User: The target is a YkgJ family cysteine cluster protein from Streptosporangiaceae: MTETQQGGPSSDGPAPVSRWAAVADAELATLYARIPQVACQGLCGPVDCTDDIGMGPRERQRLRQAGVAMPTREQAKQRAAAQGQGPCPALEEGRCSAYEVRPAICRIYSATEGMACPHGCPVIDSRPLSRAEAFALVDAAAAAGTSRTATSAAAFQHQLDSDVGRVVVHWQTRDQQIRRDRSRHTPPAS

The starting binder is an antibody Fv: VH: QVQLQQSGPGLVKPSQTLSLTCAISGDPIIFPFLRWNWIRQSPSRGLEWLGRIRYFQEWSNDYALSVKSRITINPDTSKNQFSLQLNSVTPEDTAVYYCARGIGFPDYRFDIWGQGTLVTVSS VL: DIQMTQSPSSLSASVGDRVTITCRASQTIYSALAWYQQKPGKAPKLLIYAASILQSGVPSRFSGSGSGTDFTLTISSLQPEDFATYYCQQYYYFYTFGQGTKVEIK

Backbone model:
């Protein structure tokens, strides 16, 4: 098994950016650019942000580096099973204290069809993502830094565009098939 | 728009397995913010949550303690469906069964429900 | 388990009346509270979530308030289509429903 090496053993100075982390950050920047911006009004409370969310390893690391003590995925699962969701540690006075390094899953919230901000914060200068698009981007973010086929930022951009398109077409096709199957057993609508 | 369509038999004999399916259109079942639930309703117990599944990198499930020993909820990603199996049923399991979408990051409200299936447990 | 207790169990009201239904949680659920409307033979319909946020497509005569343990659903001017059973539901720790409040025509 071969893993991207972390930075050096020294604890002096800023945390080093390993080759894996540098690749992951570049990939995250590319995929985050695909997510519509939201004009956040800073109106969120504990029920809007919870600690039981999924993110990729680099996204979790970036939150911790920004001072957010996110529980591990295992800790979050244990808490959810025992006592339900808790508030996200980054929630401060209605807004994320680590807004600029939010994971993809937090970015698609309010920017995806059917998940509009409950406080009325609008999507800026774009349409909301479809749910299939949002899924493809969150899935890609969870894998940031692990691509075996991308060797450059441009290659990653191309791969991402292809993967998003494939996922979108897949779910549109499957959804159409499901609707056709149900129509065969339902009386005609007027 | 998102629809949940239920299917399965409405009559089950005691000691057998109740089995229902919920087909999802308009959402991928593996979308990470969504939780897929079974809820039942009877005159004696009202609305009762039975369990849920969700996907993020892997499937996970949670079951209500009252049925945990007898319940299984399984996804079928290829068909965009999920199922309920409740083993060893008794007449107390007679109820209208609903599947429901739990939507939430950050909350888990049930905003889309299937049409409901009356399941009668009777010999 | 978090117990949810609704009051009253039923009420009679006339069109135009202001209707108030309460829901109490056995421990704090902060604002993780939803309200549903159910008509006979139909699935429940989400009205309000986060204690006070109106679900899209729900008329503005419905409102919710409260936090912690005590919550209220208000219908400001009852309409004929509002005769139904109403349920509260907590989603702070798994899911528990209140026993329901039946709103009947007087």
């Amino acid at each position: 098994m071969t893993e991207t090496q972390q930075g050096g053993p020294s604890s002096d100075g800023p945390a080093p950016v390993s080759r894996w982390a540098a690749v992951a950050d570049a990939e995250l920047a590319t995929l985050y650019a695909r997510i519509p911006q939201v004009a956040c009004q800073g109106l969120c409370g504990p029920v809007d942000c919870t600690d039981d969310i999924g993110m990729g390893p680099r996204e979790r690391q970036r939150l911790r580096q920004a001072g957010v003590a996110m529980p591990t995925r295992e800790q979050a699962k244990q808490r959810a099973a025992a006592q339900g969701q808790g508030p996200c540690p980054a929630l401060e006075e209605g807004r994320c204290s680590a807004y600029e390094v939010r994971p993809a899953i937090c970015r698609i919230y309010s920017a995806t069809e059917g998940m509009a901000c409950p406080h009325g914060c609008p999507v800026i200068d774009s349409r909301p993502l479809s749910r299939a698009e949002a899924f493809a981007l969150v899935d890609a973010a969870a894998a940031a830094g692990t691509s075996r086929t991308a060797t450059s930022a441009a290659a990653f951009q191309h791969q991402l565009d292809s993967d998003v398109g494939r996922v979108v077409v897949h779910w549109q096709t499957r959804d159409q098939q499901i609707r056709r199957d149900r129509s065969r057993h339902t009386p005609p609508a007027s | 728009q998102v629809q949940l369509q239920q299917s399965g038999p409405g009559l089950v004999k005691p000691s057998q397995t109740l089995s229902l399916t919920c087909a999802i259109s308009g959402d991928p079942i593996i979308f990470p913010f969504l939780r897929w639930n079974w809820i039942r309703q009877s005159p004696s117990r009202g609305l009762e949550w039975l369990g849920r599944i969700r996907y993020f990198q892997e499937w996970s499930n949670d079951y209500a303690l009252s049925v945990k020993s007898r319940i299984t909820i399984n996804p079928d990603t290829s068909k965009n469906q999920f199922s309920l199996q409740l083993n060893s049923v008794t007449p107390e399991d007679t109820a209208v069964y609903y599947c429901a979408r739990g939507i939430g990051f950050p909350d888990y409200r049930f905003d889309i429900w299937g049409q409901g299936t009356l399941v009668t447990v009777s010999s | 388990d978090i117990q949810m207790t609704q009051s009253p169990s039923s009420l009679s009201a006339s069109v135009g009346d202001r209707v108030t239904i309460t829901c109490r949680a056995s421990q704090t659920i902060y604002s993780a509270l939803a309200w549903y409307q159910q008509k006979p033979g139909k699935a429940p319909k989400l009205l309000i979530y986060a204690a006070s946020i109106l679900q899209s497509g729900v008329p503005s005569r419905f409102s919710g308030s409260g936090s912690g343990t005590d919550f209220t659903l208000t219908i400001s001017s009852l309409q004929p289509e509002d005769f139904a059973t109403y349920y509260c539901q907590q989603y702070y720790y798994f899911y528990t429903f209140g026993q329901g409040t039946k709103v009947e025509i007087k």

Where do they meet?

Reply: Numbering is sequential along each chain; H: and L: mark the antibody's heavy and light chains, and unprefixed residues are the target's. CDR-H1 lies against helices bearing Ile105, Tyr109, Phe135 and Trp171. CDR-H2 and CDR-H3 meet the loop from Asp48 to Met55, while the light chain reaches Gly84 and Pro118. Every structure here, and every verdict on binding, is computed rather than measured.

User: Is glutamate in place of H:Tyr108 harmful or helpful?

Reply: Harmful, the prediction says. This CDR-H3 tyrosine packs against Gln85. With glutamate, the complex cannot be modelled reliably, so the new contacts are unknown. Trading a ring for a negative charge near an acidic target loop may be the trouble.

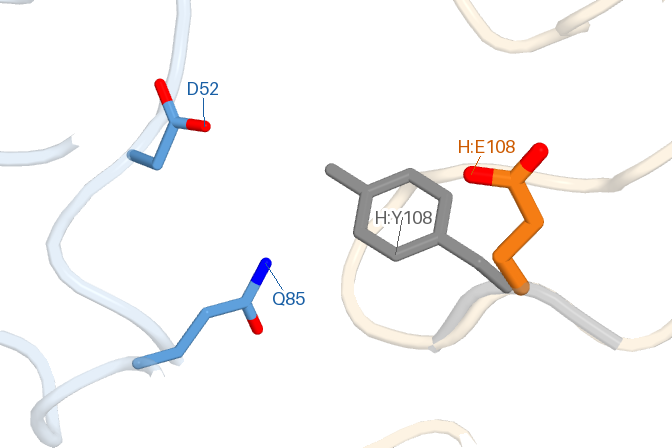
Glutamate in place of H:Tyr108 near Asp52 and Gln85, with the old side chain gray, the new one orange and target residues blue. In every panel, a dashed line is a polar contact in that particular model; the discussion ignores those that don't recur across predictions.

User: Does tyrosine in place of H:Pro32, with phenylalanine in place of H:Asp107, help or hurt?

Reply: It helps greatly in the model, and this candidate becomes the running best. In CDR-H1, tyrosine keeps proline's packing on Phe135 and Val138 and adds a hydrogen bond to Asp139. In CDR-H3, aspartate only grazes Val47, whereas phenylalanine rests against Asp48 and Pro118, plausibly adding buried surface while removing an unfavorable charge. The pose also shifts, and neither mutation can be credited alone.

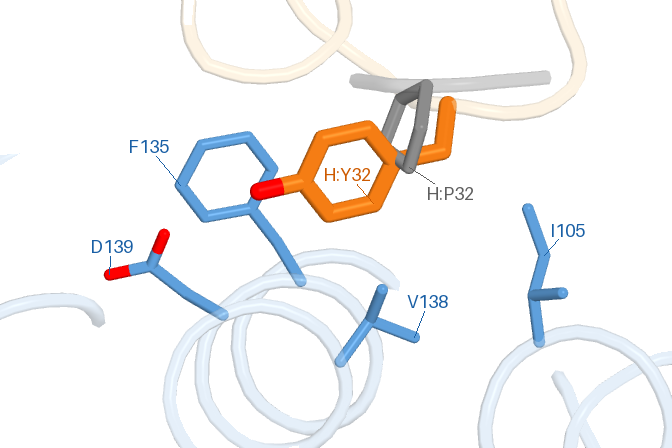
Tyrosine in place of H:Pro32, with Ile105, Phe135, Val138 and Asp139.

User: Is asparagine in place of H:Asp27, with proline in place of L:Tyr93, bad news for binding?

Reply: Yes, it is predicted to be very bad news. The CDR-H1 aspartate forms a salt bridge with Arg131, which neutral asparagine hardly reaches. In CDR-L3, tyrosine only brushes Gly84, while proline nestles against Gln83, Gly84 and Gln85 with a backbone hydrogen bond. The lost salt bridge may outweigh those gains, though proline could also strain its loop.

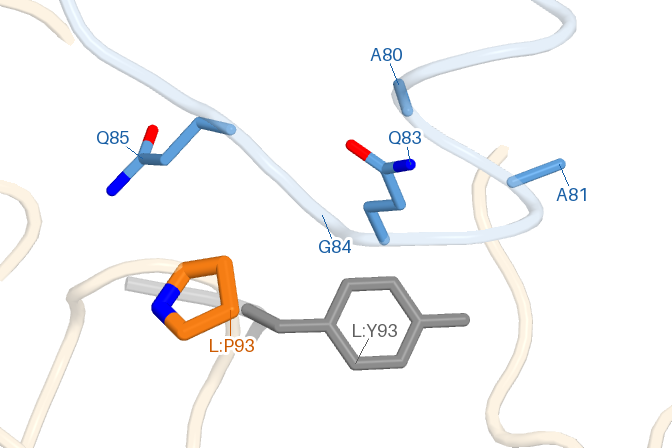
Proline in place of L:Tyr93, with Gln83, Gly84 and Gln85.

User: If we put histidine in place of H:Arg35, do we lose affinity?

Reply: No, predicted affinity is about the same, and the running best stands. This CDR-H1 arginine hydrogen-bonds to the backbone of Asp52; histidine makes no lasting contact, and the bond from H:Tyr32 to Asp139 also goes. New packing of H:Phe56 on Ile105 and H:Phe105 on Thr50 may compensate.

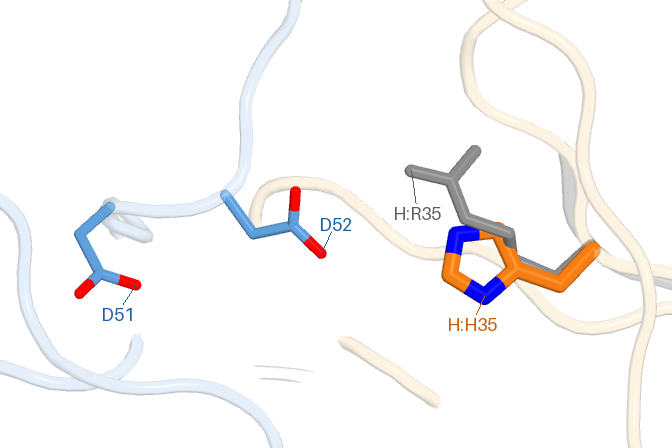
Histidine in place of H:Arg35, with Asp51 and Asp52.

User: Is it correct that serine in place of H:Pro28, with tyrosine in place of H:Phe56, outperforms the running best?

Reply: Correct; it is predicted to bind better, and both mutations carry forward. Serine, in CDR-H1, retains proline's contact with Trp171 and adds a hydrogen bond to Arg174. Tyrosine, in CDR-H2, gives up Ala142 but still lies on Gly54 and Met55, and hydrogen-bonds to the backbone of Met55 and Gly56. Each adds a hydroxyl beside a polar partner, though their shares of the gain are unknown.

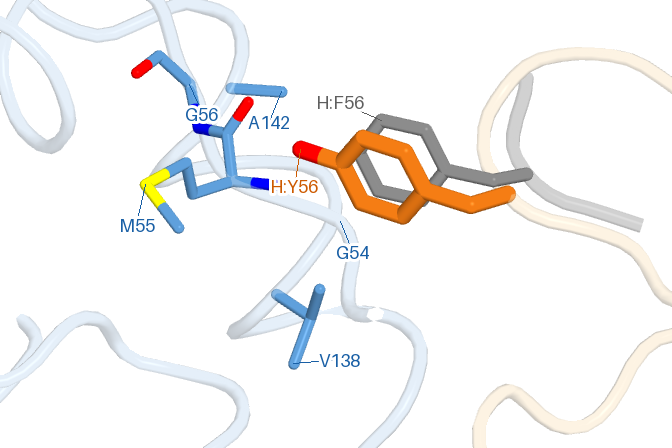
Tyrosine in place of H:Phe56, with Gly54, Met55, Gly56 and Ala142.

User: How does serine in place of H:Tyr56, with tryptophan in place of H:Pro106, stack up against the running best?

Reply: Far behind it in predicted binding. Serine loses the ring's hold on Gly54 through Gly56, leaving a backbone hydrogen bond to Arg73. In CDR-H3, tryptophan meets Thr50 instead of proline's partners, Asp48 and Tyr109. The salt bridge from H:Arg35 to Asp52 also breaks. Shrinking one side chain while enlarging another probably spoils the fit along this loop.

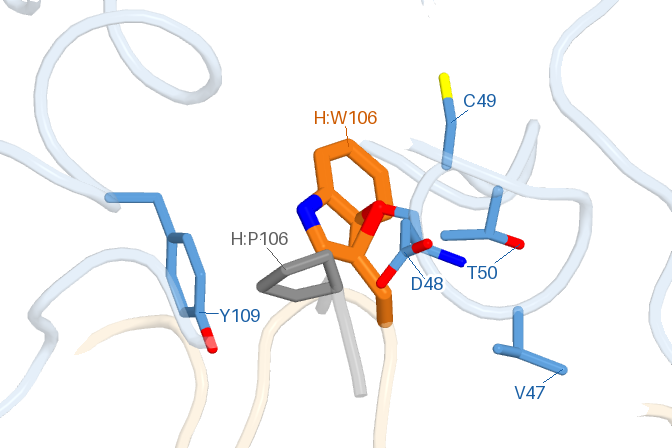
Tryptophan in place of H:Pro106, with Asp48, Thr50 and Tyr109.

User: Is tyrosine in place of H:Arg52 harmful or helpful?

Reply: Very harmful, according to the model. This CDR-H2 arginine forms a salt bridge with the target's Asp52, while tyrosine finds no stable partner. H:Tyr32 also slips off Ile105, and H:Phe105 off Cys49, suggesting that the arginine helps seat the surrounding loops.

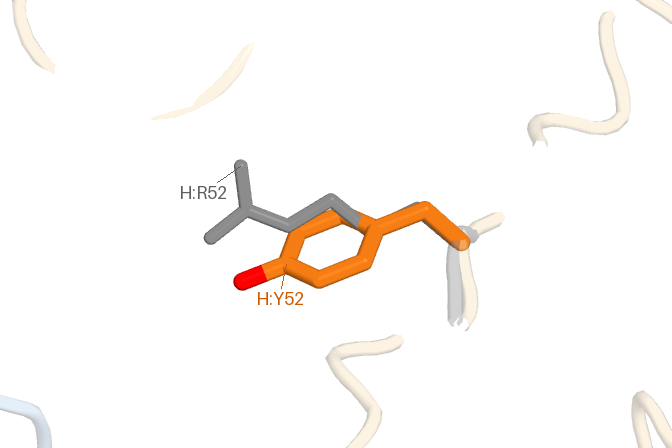
Tyrosine in place of H:Arg52, with the old binder laid onto the new pose and no target residue near enough to draw.

User: Does lysine in place of H:Pro106 help or hurt?

Reply: It is predicted to help, and joins the running best. Proline sits on Asp48 and Tyr109; lysine sits on Cys49 and Tyr109, with no salt bridge of its own. Its neighbors gain backbone hydrogen bonds, H:Phe105 with Thr50 and H:Phe107 with Asp48, although framework bonds to Arg182 disappear. Removing proline's rigid ring probably lets CDR-H3 align with the target's backbone.

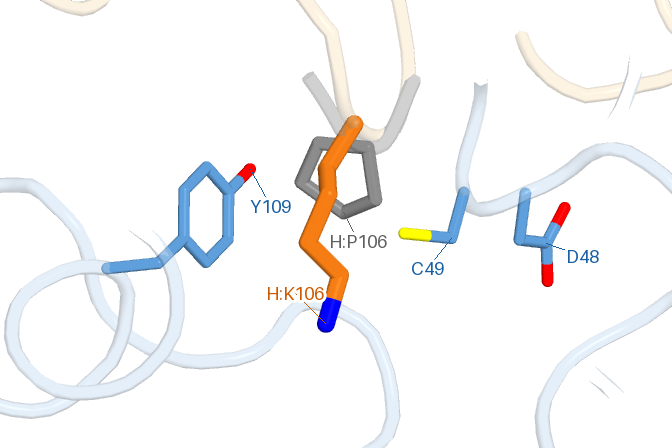
Lysine in place of H:Pro106, with Asp48, Cys49 and Tyr109.

User: Is phenylalanine in place of H:Tyr56, with leucine in place of L:Phe94, bad news?

Reply: No, the forecast is neither good nor bad, so neither is kept. Phenylalanine loses the hydroxyl's hydrogen bonds but stays on Gly54 and Met55. Leucine, in CDR-L3, preserves the contact with Gly84 and adds packing and a backbone hydrogen bond with Gln83. Either the hydroxyl matters little, or gains elsewhere offset it.

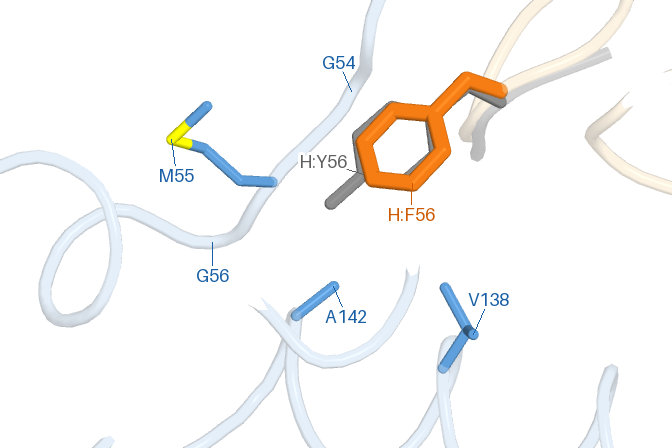
Phenylalanine in place of H:Tyr56, with Gly54, Met55 and Gly56.

User: With only leucine in place of L:Phe94, do we lose affinity?

Reply: No, computed affinity holds, and the running best is unchanged. Leucine covers Gly84 as phenylalanine does, this time without the Gln83 bond. That contact seems not to need an aromatic ring.

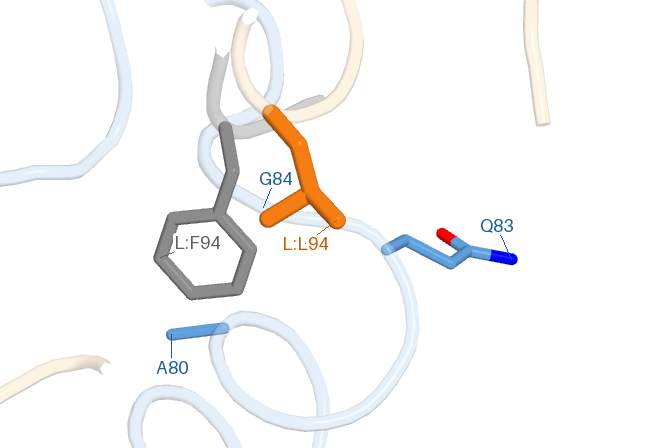
Leucine in place of L:Phe94, with Ala80, Gln83 and Gly84.

User: Is it correct that asparagine in place of H:Arg35 outperforms the running best?

Reply: Incorrect; it is expected to underperform. Arginine now holds Asp52 by both a salt bridge and a backbone hydrogen bond, and asparagine keeps neither. Histidine also loses contact yet is tolerated, but in an earlier design where that salt bridge is not seen. The cost may depend on both the replacement and its surroundings.

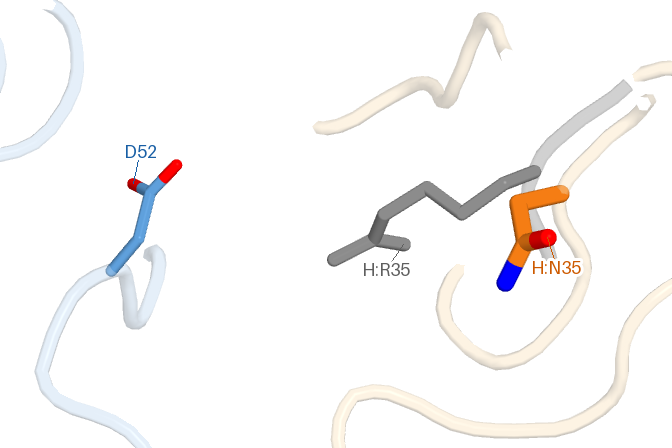
Asparagine in place of H:Arg35, with Asp52.

User: How does asparagine in place of L:Tyr49, with valine in place of L:Phe94, stack up?

Reply: Far behind the running best, as modelled. The framework tyrosine leans on Pro118, a contact asparagine cannot sustain, and the shorter valine scarcely reaches Gly84. Both H:Arg35 and H:Arg52 also lose their salt bridges to Asp52. Reduced light-chain support may unsettle the whole interface, but the two mutations cannot be separated.

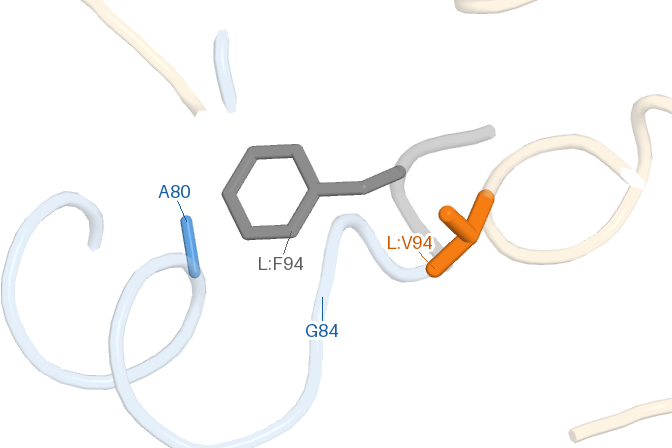
Valine in place of L:Phe94, with Ala80 and Gly84.

User: Is phenylalanine in place of H:Tyr56, with leucine in place of H:Phe110, harmful or helpful?

Reply: Neither, by prediction, and the running best stays. Phenylalanine again keeps the packing without the hydrogen bonds, suggesting the ring matters more than the hydroxyl. At H:110 in CDR-H3, neither side chain steadily engages the target. H:Arg52 loses its salt bridge without evident cost, so that bond alone may not explain the result with tyrosine there.

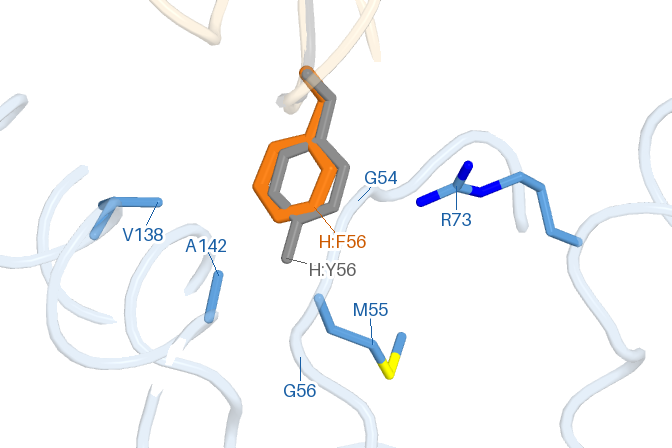
Phenylalanine in place of H:Tyr56, with Gly54, Met55, Gly56 and Arg73.

User: Does aspartate in place of H:Ser28, with valine in place of H:Phe107, help or hurt?

Reply: It hurts predicted binding. Aspartate exchanges packing on Trp171 for a salt bridge with Arg174. Phenylalanine spans Asp48, Tyr109, Pro118 and His119, whereas valine keeps only Pro118 and loses the backbone bond to Asp48. The H:Arg52 salt bridge goes too. The new charge pair apparently cannot repay these losses.

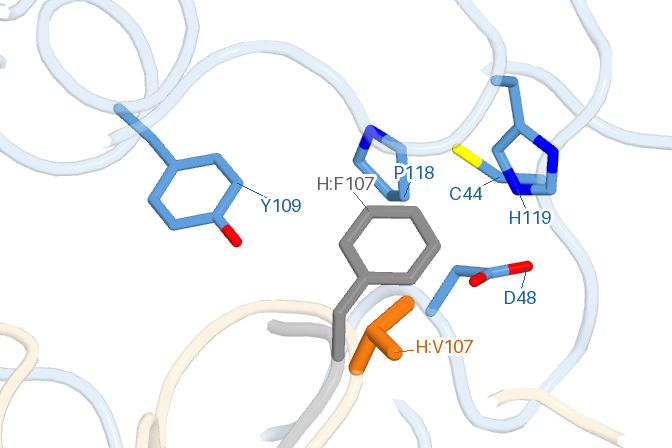
Valine in place of H:Phe107, with Asp48, Tyr109, Pro118 and His119.

User: Is proline in place of H:Lys106, with arginine in place of L:Ser31, bad news?

Reply: Yes, the computed result is worse. Proline fails to keep lysine's contacts with Cys49 and Tyr109, and H:Phe105 loses its hydrogen bonds to Thr50. In CDR-L1, serine skims Val47 and Asp48, but arginine settles on nothing. This fits the earlier gain from replacing proline, though arginine may contribute.

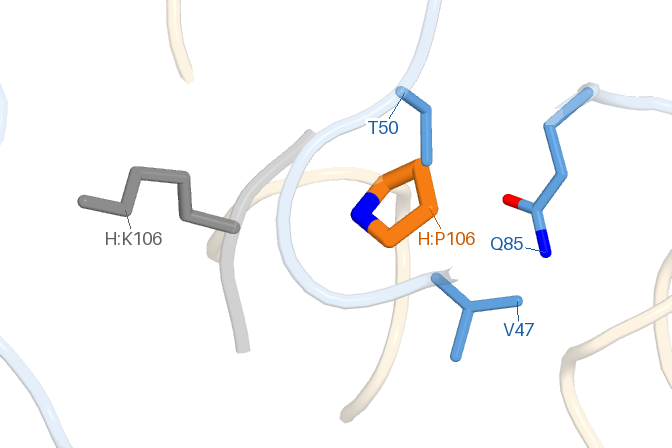
Proline in place of H:Lys106 near Val47, Thr50 and Gln85, with the old binder laid onto the new pose.

User: Which design comes out best overall?

Reply: The one carrying H:Ser28, H:Tyr32, H:Tyr56, H:Lys106 and H:Phe107. Its interface is confidently modelled, and it is predicted to bind far better than the start: VH: QVQLQQSGPGLVKPSQTLSLTCAISGDSIIFYFLRWNWIRQSPSRGLEWLGRIRYYQEWSNDYALSVKSRITINPDTSKNQFSLQLNSVTPEDTAVYYCARGIGFKFYRFDIWGQGTLVTVSS VL: DIQMTQSPSSLSASVGDRVTITCRASQTIYSALAWYQQKPGKAPKLLIYAASILQSGVPSRFSGSGSGTDFTLTISSLQPEDFATYYCQQYYYFYTFGQGTKVEIK

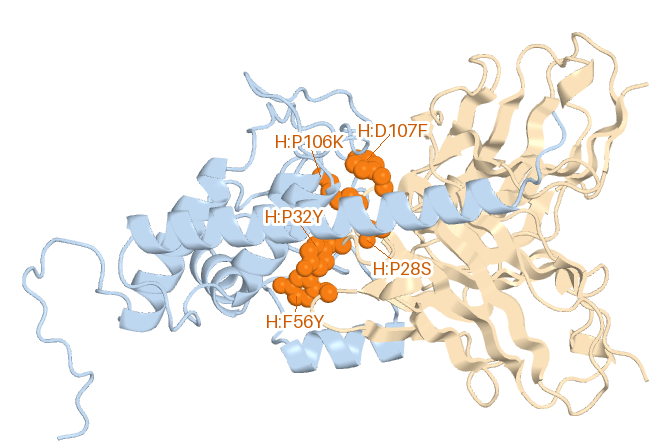
The final complex, with the target pale blue, the binder pale orange and side chains that differ from the start as orange spheres.

User: What does this target want from a binder?

Reply: The predictions favor aromatic rings on its nonpolar patches: H:Phe31, H:Tyr32 and H:Phe33 across the helices bearing Phe135 and Ile105, H:Phe105 near Cys49, H:Phe107 and L:Tyr49 against Pro118, and tyrosine or phenylalanine at H:56 over Gly54 and Met55. They favor complementary charges, with arginines at H:35, H:52 and H:54 around Asp52, and aspartate at H:27 facing Arg131. Lysine suits H:106, where the neighboring backbone pairs with Asp48 and Thr50, and serine fits at H:28 beside Trp171. Leucine is tolerated at L:94, while the framework bonds to Arg182 come and go without tracking the outcome.

They disfavor glutamate at H:108, tyrosine at H:52, asparagine at H:35 and proline at H:106. On the less certain evidence of paired mutations, they also argue against neutralizing H:Asp27, putting tryptophan at H:106, or cutting the rings at H:56, H:107 and L:49 down to small side chains.